The starting design was a 66-residue minibinder of three helices, modelled against the epsilon subunit of bacterial F0F1 ATP synthase. Its first helix lay mainly across the target's strands, its third ran along a target helix, and its second touched both surfaces. All structures and effects described here were computed, and none came from a binding measurement.

Target sequence: MDLTIYLPSGIFLESEVSKVKGESPAGAFCLLPHHIDYVVALVPSIFSYADLDGKEFYLALDNGILVKQGPEVMVAARRVVAGELGQLHREIDQMIAASAEREKINKSAVVRLEAGFLRRFMEFSHR

Starting design: MSEEEAQREILEIHAIALAFTVKRTLEDADPEEAGKTATRSFKQFGEIFDLDEDDVDEIFELLESL

Structure prediction before any mutation:
């Protein structure tokens, strides 16, 4: 299973992995190579993966998107920090606070795009 | 990978997520339910990456290429 993590600034990570774990608004999830195709939003949390030898690595991962298509797992995230678990919990607390502040500000901006998006989507779906 | 290439890949990930949403929704639901689900996903992801109208146009161009 191939994990790639993208930031707006570039690729953070590109690795072959045996397992991925993260957290969505609906709760924690785990992906193995044979898992069906999957799309989920990511919340600020500990994100982990195992290499082919089973060694686990931990990241603090901000809001993002995860897509699994066959053997590919692609992640787009606002921010990612690597380090030791105790250190990462402090990073996650900061990400949660920042996310709550962005939600207050961005709610009305996204609403302005909603009607245009829906119109485009309905045009696309009737093709 | 350059910043421009990374930003394009992020928009492609959005397009794949929308394609997946459409495919999954149309298996058992009408276009109106698919539209509601896709709009909900767009609002959630748009808050993450501060998308603008040009980004939306590019997402739909990428979606058509899938």
């Amino acid at each position: 299973m191939d994990l790639t993590i993208y930031l707006p600034s570039g690729i953070f990570l590109e690795s072959e992995v045996s397992k991925v774990k993260g957290e969505s608004p609906a709760g924690a999830f785990c992906l193995l190579p044979h898992h069906i195709d999957y799309v989920v939003a990511l919340v600020p949390s500990i994100f982990s993966y195992a290499d082919l030898d089973g060694k686990e690595f931990y990241l603090a991962l901000d809001n993002g998107i995860l897509v699994k298509q066959g053997p590919e797992v692609m992640v787009a995230a606002r921010r990612v920090v690597a380090g030791e678990l105790g250190q990462l919990h402090r990073e996650i607390d900061q990400m949660i606070a920042a996310s709550a502040e962005r939600e207050k500000i961005n709610k009305s901006a996204v609403v302005r795009l909603e009607a245009g998006f829906l119109r485009r989507f309905m045009e696309f779906s009737h093709r | 990978m350059s910043e421009e290439e990374a930003q394009r890949e992020i928009l492609e990930i959005h397009a794949i997520a929308l394609a997946f949403t459409v495919k999954r929704t149309l298996e058992d639901a009408d276009p109106e339910e698919a539209g509601k689900t896709a709009t909900r996903s767009f609002k959630q992801f748009g808050e993450i990456f501060d998308l603008d109208e040009d980004d939306v146009d590019e997402i739909f161009e990428l979606l058509e290429s899938l």

On the strand side, binder I10, I13, F45 and F49 covered a largely nonpolar patch including target I65, M74 and A76. On the helical side, binder F42, F60 and L63 lay along target F117, F121 and F124. Each round mutated the parent sequence, meaning the best design so far, and was compared with it.

Round 1 tested I48L, near the end of the binder's second helix. I48 packed against target N63 and G64, and its backbone hydrogen-bonded to target R78. The variant's predicted binding was weaker than that of the parent sequence, which was retained. The leucine variant could not be placed reliably on the target. The two side chains are equal in size but branch differently, so shape may have mattered here.

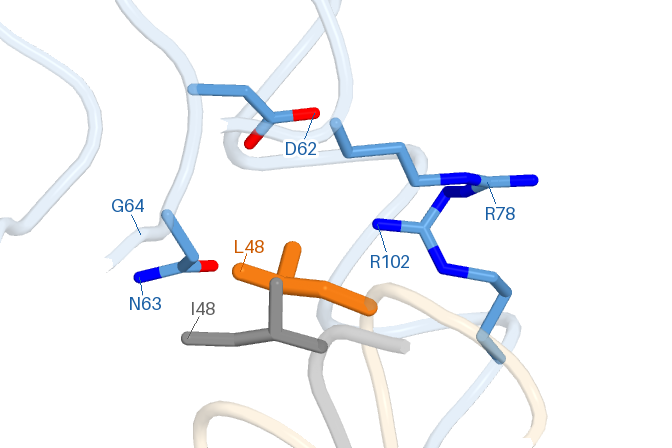
I48L with target D62, N63, G64, R78 and R102, showing the old side chain in gray, the new one in orange and the target's residues in blue. In every panel, a dashed line is a polar contact in that particular model; the text follows the consensus of the predictions, so the two can differ.

Round 2 made K43R in the second helix, where the lysine touched target V110 and formed a salt bridge with target E114. K43R probably improved binding, according to the prediction, and was carried forward. Arginine kept both partners, and binder F42 and F45 gained packing, although binder D50 lost its salt bridge to target R78. Arginine's longer reach and broad charged group may have suited the glutamate better.

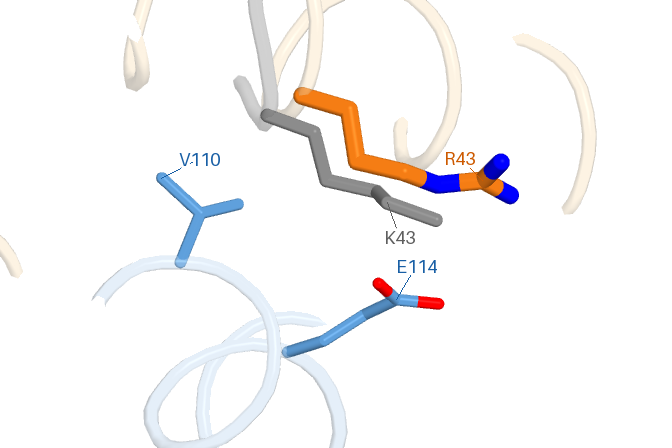
K43R beside target V110 and E114.

Round 3 introduced L51Y in the loop between the binder's second and third helices, where the leucine only grazed target L113. With this mutation, predicted binding went up sharply, and it joined the parent sequence. The tyrosine itself merely brushed target V110 and L113, too little to explain the gain. However, contacts along the first helix rearranged: binder I13 moved to target V67, A17 reached target V39, and L18 reached target F121. The ring may have helped by changing how the helices sat.

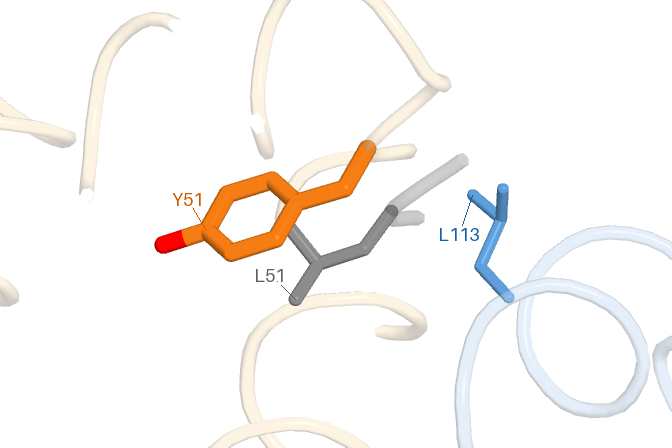
L51Y near target L113.

Round 4 tried L63K in the third helix, at a leucine that rested on target F124. Taken on its own, L63K appeared to disfavor predicted binding strongly, and it was dropped. No dependable binding arrangement emerged. A charged amine was probably a poor substitute for a nonpolar surface against the phenylalanine ring.

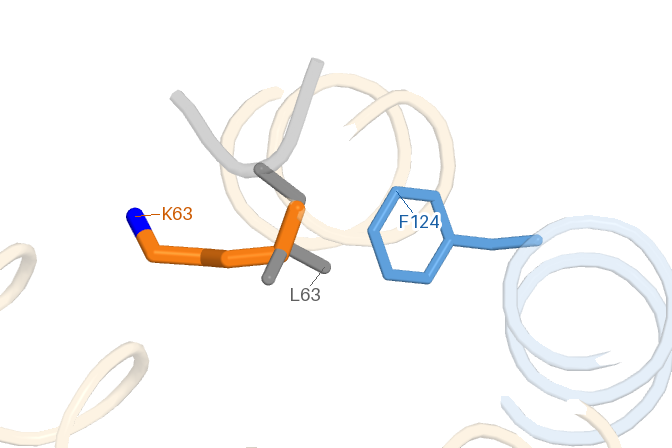
L63K and target F124, with the variant laid onto the earlier design's pose.

Round 5 returned to the loop with Y51R, replacing the tyrosine that lightly touched target V110 and L113. Computed binding was much weaker than that of the parent sequence, so tyrosine stayed. Arginine made no lasting contact with the target, and the first helix shifted, with binder I13 and I16 both losing target V67. Since leucine had also fared much worse than tyrosine, the position seemed to favor the ring over bulk or greasiness alone.

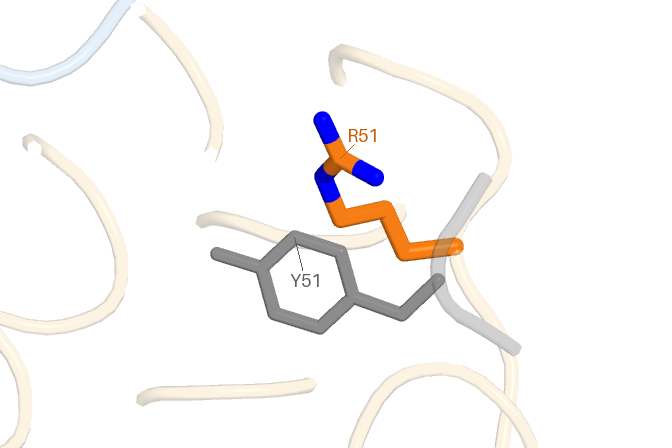
Y51R, with no target residue close enough to be drawn.

Round 6 reversed a charge with E53K in the third helix, where the glutamate lay against target L113. The prediction was that E53K probably made no difference to binding, and the parent sequence stood. Lysine packed on the same leucine. That contact presumably used the carbon stem both residues share, leaving the charge with little role.

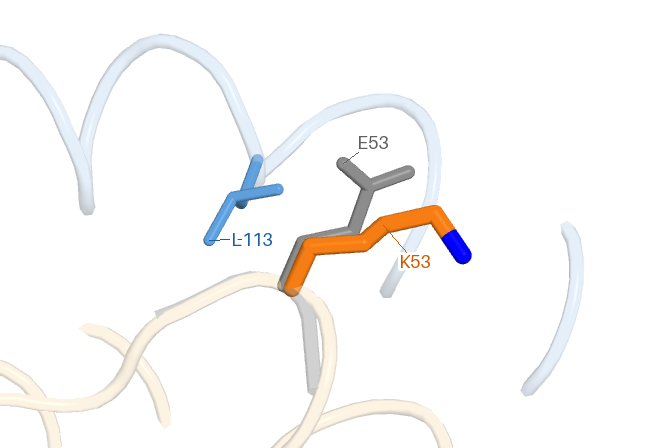
E53K beside target L113.

Round 7 tested L63T, again at the binder leucine packed against target F124. When it was made, predicted binding went down steeply, and leucine was kept. Threonine still touched F124, but it is shorter and carries a hydroxyl. Together with the lysine result, this suggested that the site needed a sizeable nonpolar side chain and that contact alone was not enough.

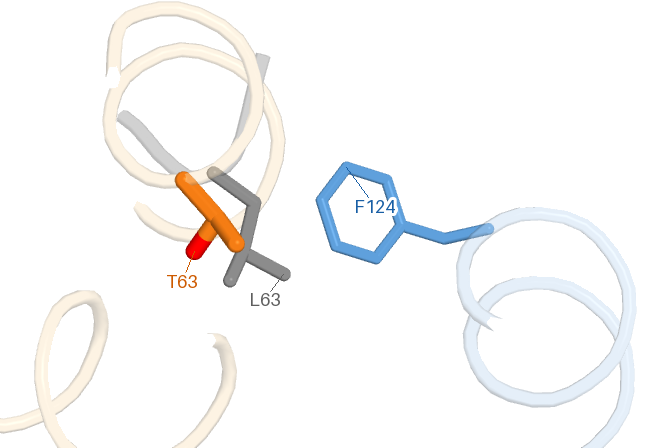
L63T beside target F124.

Round 8 made F20H in the first helix, where the phenylalanine covered target D37 and V39. By itself, F20H appeared neutral for predicted binding, and it was not adopted. Histidine held on to V39 but lost D37, while binder I13 picked up target A76. A smaller, more polar ring was apparently an adequate replacement.

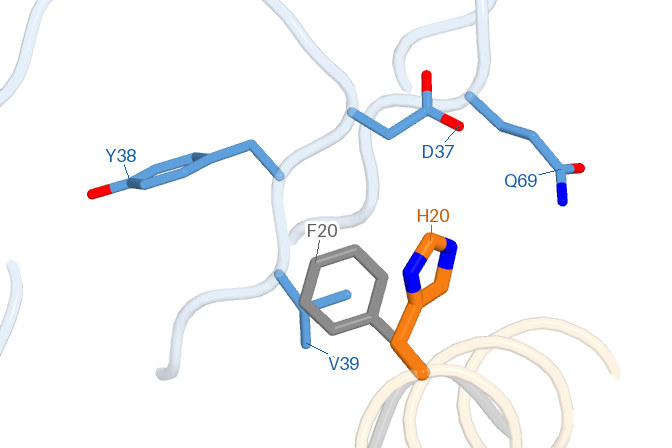
F20H with target D37, Y38, V39 and Q69.

Round 9 tried E53R at the binder glutamate next to target L113. The variant's modelled binding was on par with that of the parent sequence, which remained unchanged. Arginine made only a glancing contact with L113. With glutamate, lysine and arginine all faring alike, neither the sign of the charge nor close packing seemed important here.

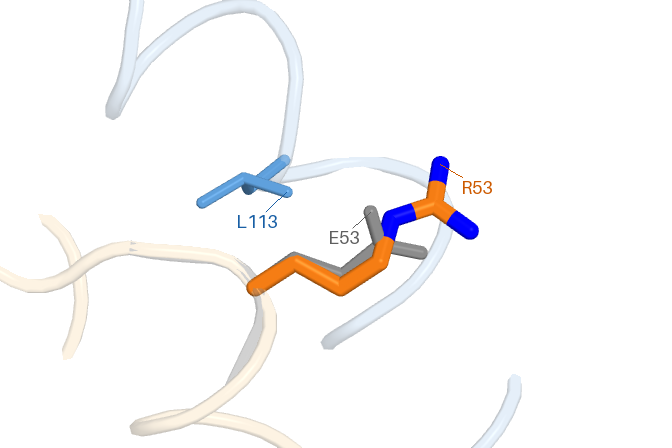
E53R near target L113.

Round 10 combined P31T/E32L at the start of the second helix. P31 lightly touched target M122 and H126, and E32 had no regular partner on the target. The pair probably improved binding, as predicted, and both mutations entered the parent sequence. T31 packed against M122 and L32 brushed it. Binder R43 also gained target V111, while binder L18 loosened from target F117 and F121. Better coverage of the nonpolar methionine was a plausible reason, but neither mutation was tested alone, so the credit could not be divided.

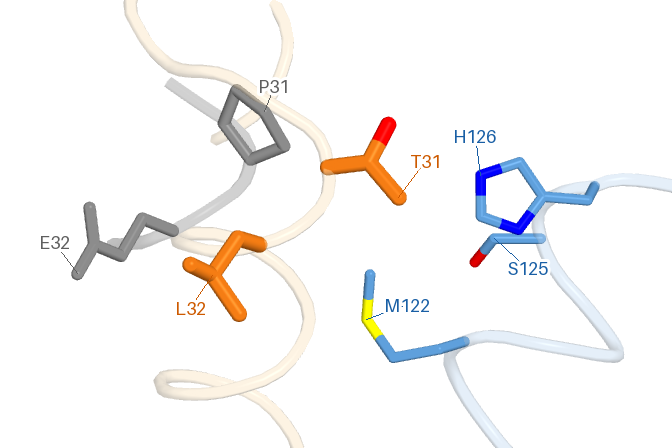
P31T/E32L with target M122, S125 and H126.

Round 11 paired A6R/V56M. A6, in the first helix, sat against target P8 and G10, while V56, in the third, skimmed target L113, F117 and R120. With both mutations made, predicted binding fell a long way, and the pair was discarded. The model found no convincing placement for the binder. Both substitutions added bulk near the target, but this round could not show which was responsible.

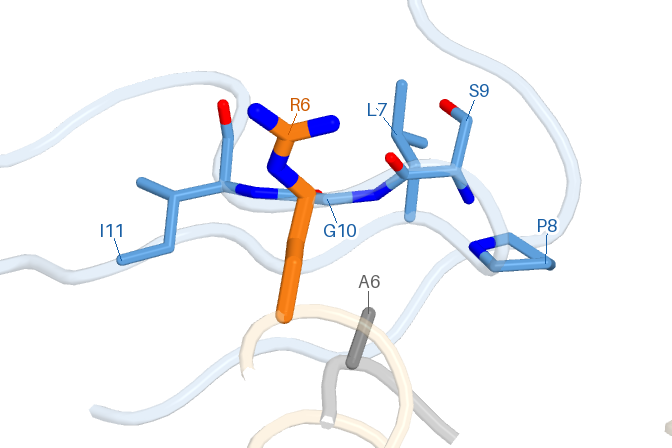
A6R with target L7, P8, S9, G10 and I11, with the variant laid onto the earlier design's pose.

Round 12 tested A6R alone, at the alanine facing target P8 and G10. In isolation, it appeared strongly unfavorable to predicted binding, and alanine was kept. Again the binder's position was uncertain. A methyl group can sit close against a tight turn like this one, where a long, charged side chain probably could not fit without displacing the helix.

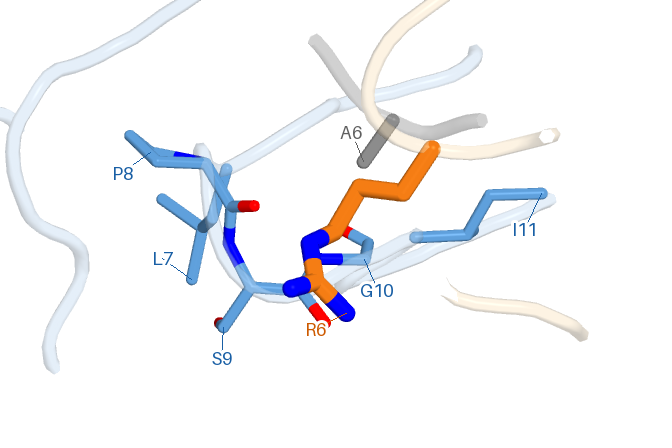
A6R alone with target L7, P8, S9, G10 and I11, with the variant laid onto the earlier design's pose.

Round 13 made L18E in the first helix, at a leucine that by then had only slight contact with target F117. Predicted binding was far weaker than that of the parent sequence, and the mutation was set aside. No trustworthy model of the complex resulted. The small lost contact hardly explained this, but a carboxylate may have been costly beside the aromatic ring or among the binder's own helices.

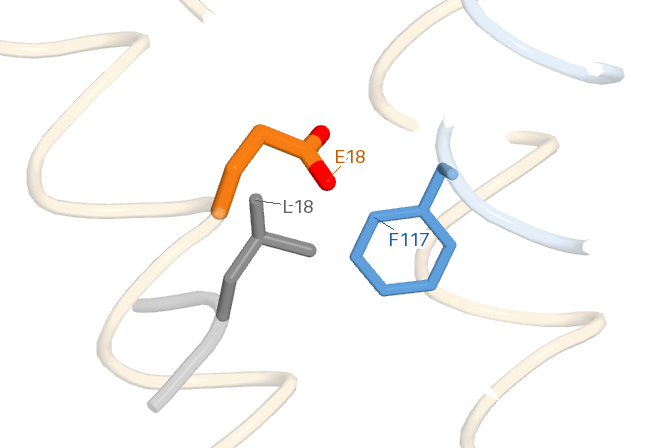
L18E near target F117.

Round 14 tried F20L, replacing the binder ring that lay on target D37 and V39. By the prediction, F20L probably impaired binding severely, so phenylalanine stayed. Leucine touched the same residues, yet farther away binder R43 lost target V111 and binder E64 lost its salt bridge to target R127. Because histidine had been tolerated and leucine was not, a flat aromatic ring seemed to matter more than hydrophobicity.

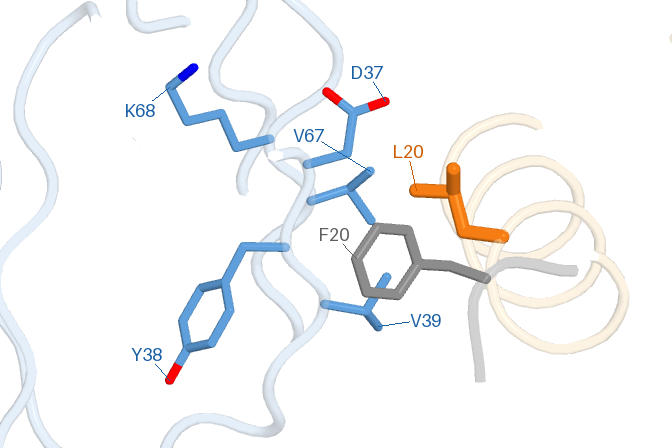
F20L with target D37, Y38, V39, V67 and K68.

Round 15 combined A38V/I48T in the second helix. A38 packed on target F121, and I48 touched target N63 and made its backbone hydrogen bond to target R78. With the two changes, computed binding dropped sharply, and neither was kept. V38 contacted target I65 instead of F121, while T48 only grazed R78, without the hydrogen bond. Binder T31, F42 and R43 also lost packing on the target's helix. The binder appeared to have shifted, though either mutation could have caused it.

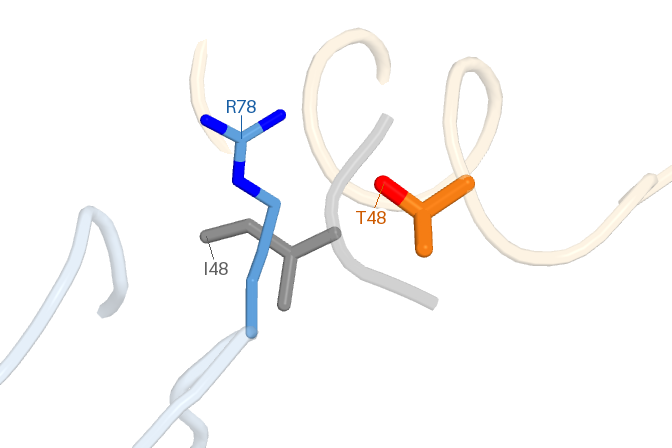
I48T and target R78, with the old binder laid onto the new pose.

Round 16 paired A6R/I48T, changing the alanine against target P8 and G10 and the isoleucine by target N63 and R78. Taken together, they appeared to disfavor predicted binding heavily, and the parent sequence stood. R6 hydrogen-bonded to the backbone of P8 and packed on target S9 and G10, but binder M1 and I10 lost contacts around that turn. T48 touched R78 without the hydrogen bond. A6R had been very damaging alone, so the result said little about the threonine.

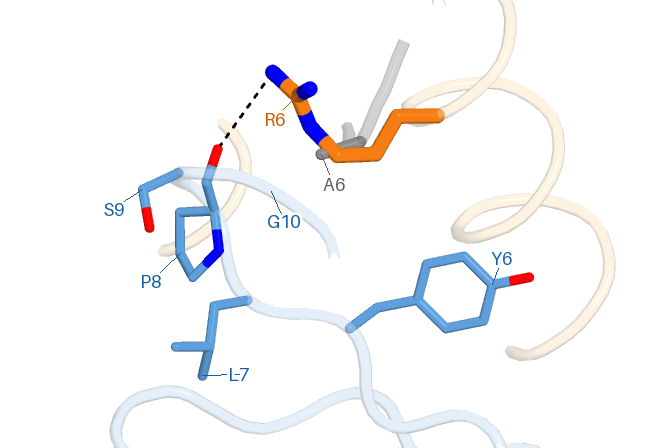
A6R with target Y6, L7, P8, S9 and G10.

Round 17 tested V56M alone, at the binder valine that lightly touched target L113, F117 and R120. Its predicted binding was much weaker than that of the parent sequence, and valine was retained. The variant had no well-defined position on the target. Light contact evidently did not guarantee spare room, and the longer methionine may have crowded the target's helix or the binder's own core. Each half of A6R/V56M had thus been harmful on its own.

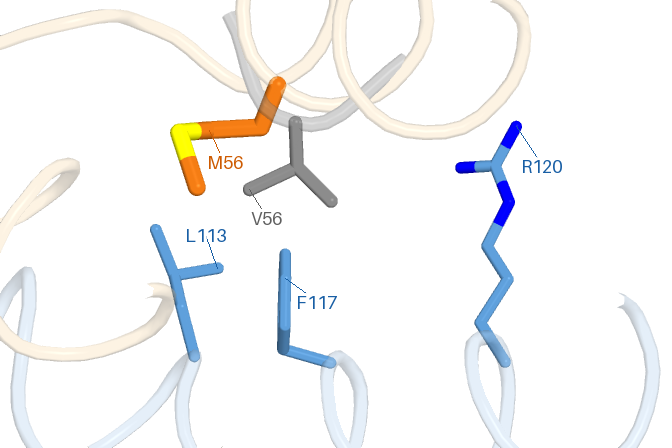
V56M with target L113, F117 and R120, with the variant laid onto the earlier design's pose.

Round 18 made I48T/E64K. I48 contacted target N63 and R78, and E64, in the third helix, packed on target F124 and formed a salt bridge with target R127. The prediction indicated that the pair probably impaired binding greatly, and it was rejected. T48 touched N63 and R78 but lacked the backbone hydrogen bond. K64 kept F124 but lost the salt bridge, putting a positive charge near the arginine. Either change could have contributed, and I48T was never tested alone.

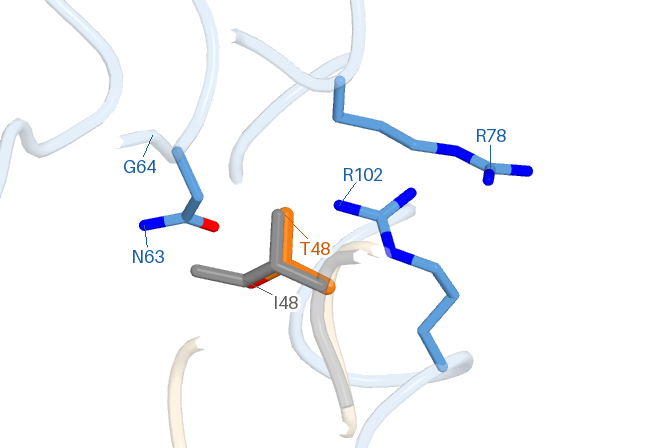
I48T with target N63, G64, R78 and R102.

The best design overall was the one from round 10, carrying P31T/E32L/K43R/L51Y. Its predicted binding was far better than the starting design's, and its interface was modelled with confidence.

Final design: MSEEEAQREILEIHAIALAFTVKRTLEDADTLEAGKTATRSFRQFGEIFDYDEDDVDEIFELLESL

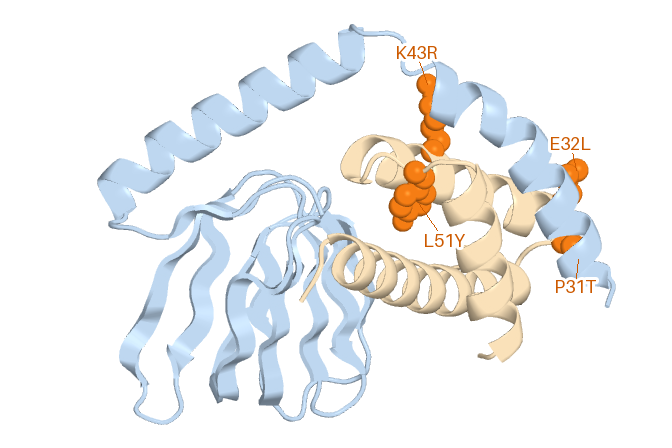
The whole final complex, with the target in pale blue, the binder in pale orange and the side chains that differ from the start as orange spheres.

For this target, the predictions favored nonpolar coverage of both the strands and the helix. Binder I10, I13, F45 and F49 covered the strands, and F42 and F60 lay on the helix, although these were never mutated. Among tested binder positions, the predictions favored leucine at 63 against target F124, an aromatic ring at 20 over target V39, small alanine at 6 against the target's P8–G10 turn, and isoleucine at 48 beside target N63 and R78. They also preferred tyrosine at 51, leucine at 18 and compact valine at 56, despite the slight contact each made. T31 and L32 were favored as a pair near target M122.

Among charged positions, arginine was preferred to lysine at binder 43, opposite target E114. Binder D50, D57 and E64 paired with target R78, R120 and R127 in the final model, though their individual worth was not established. Binder position 53 accepted either charge.

The predictions argued against long side chains at binder positions 6 and 56, a negative charge at 18, a polar or charged residue at 63, arginine at 51, and leucine at 20 or 48. Threonine at 48 was also suspect, but only on the evidence of paired mutations.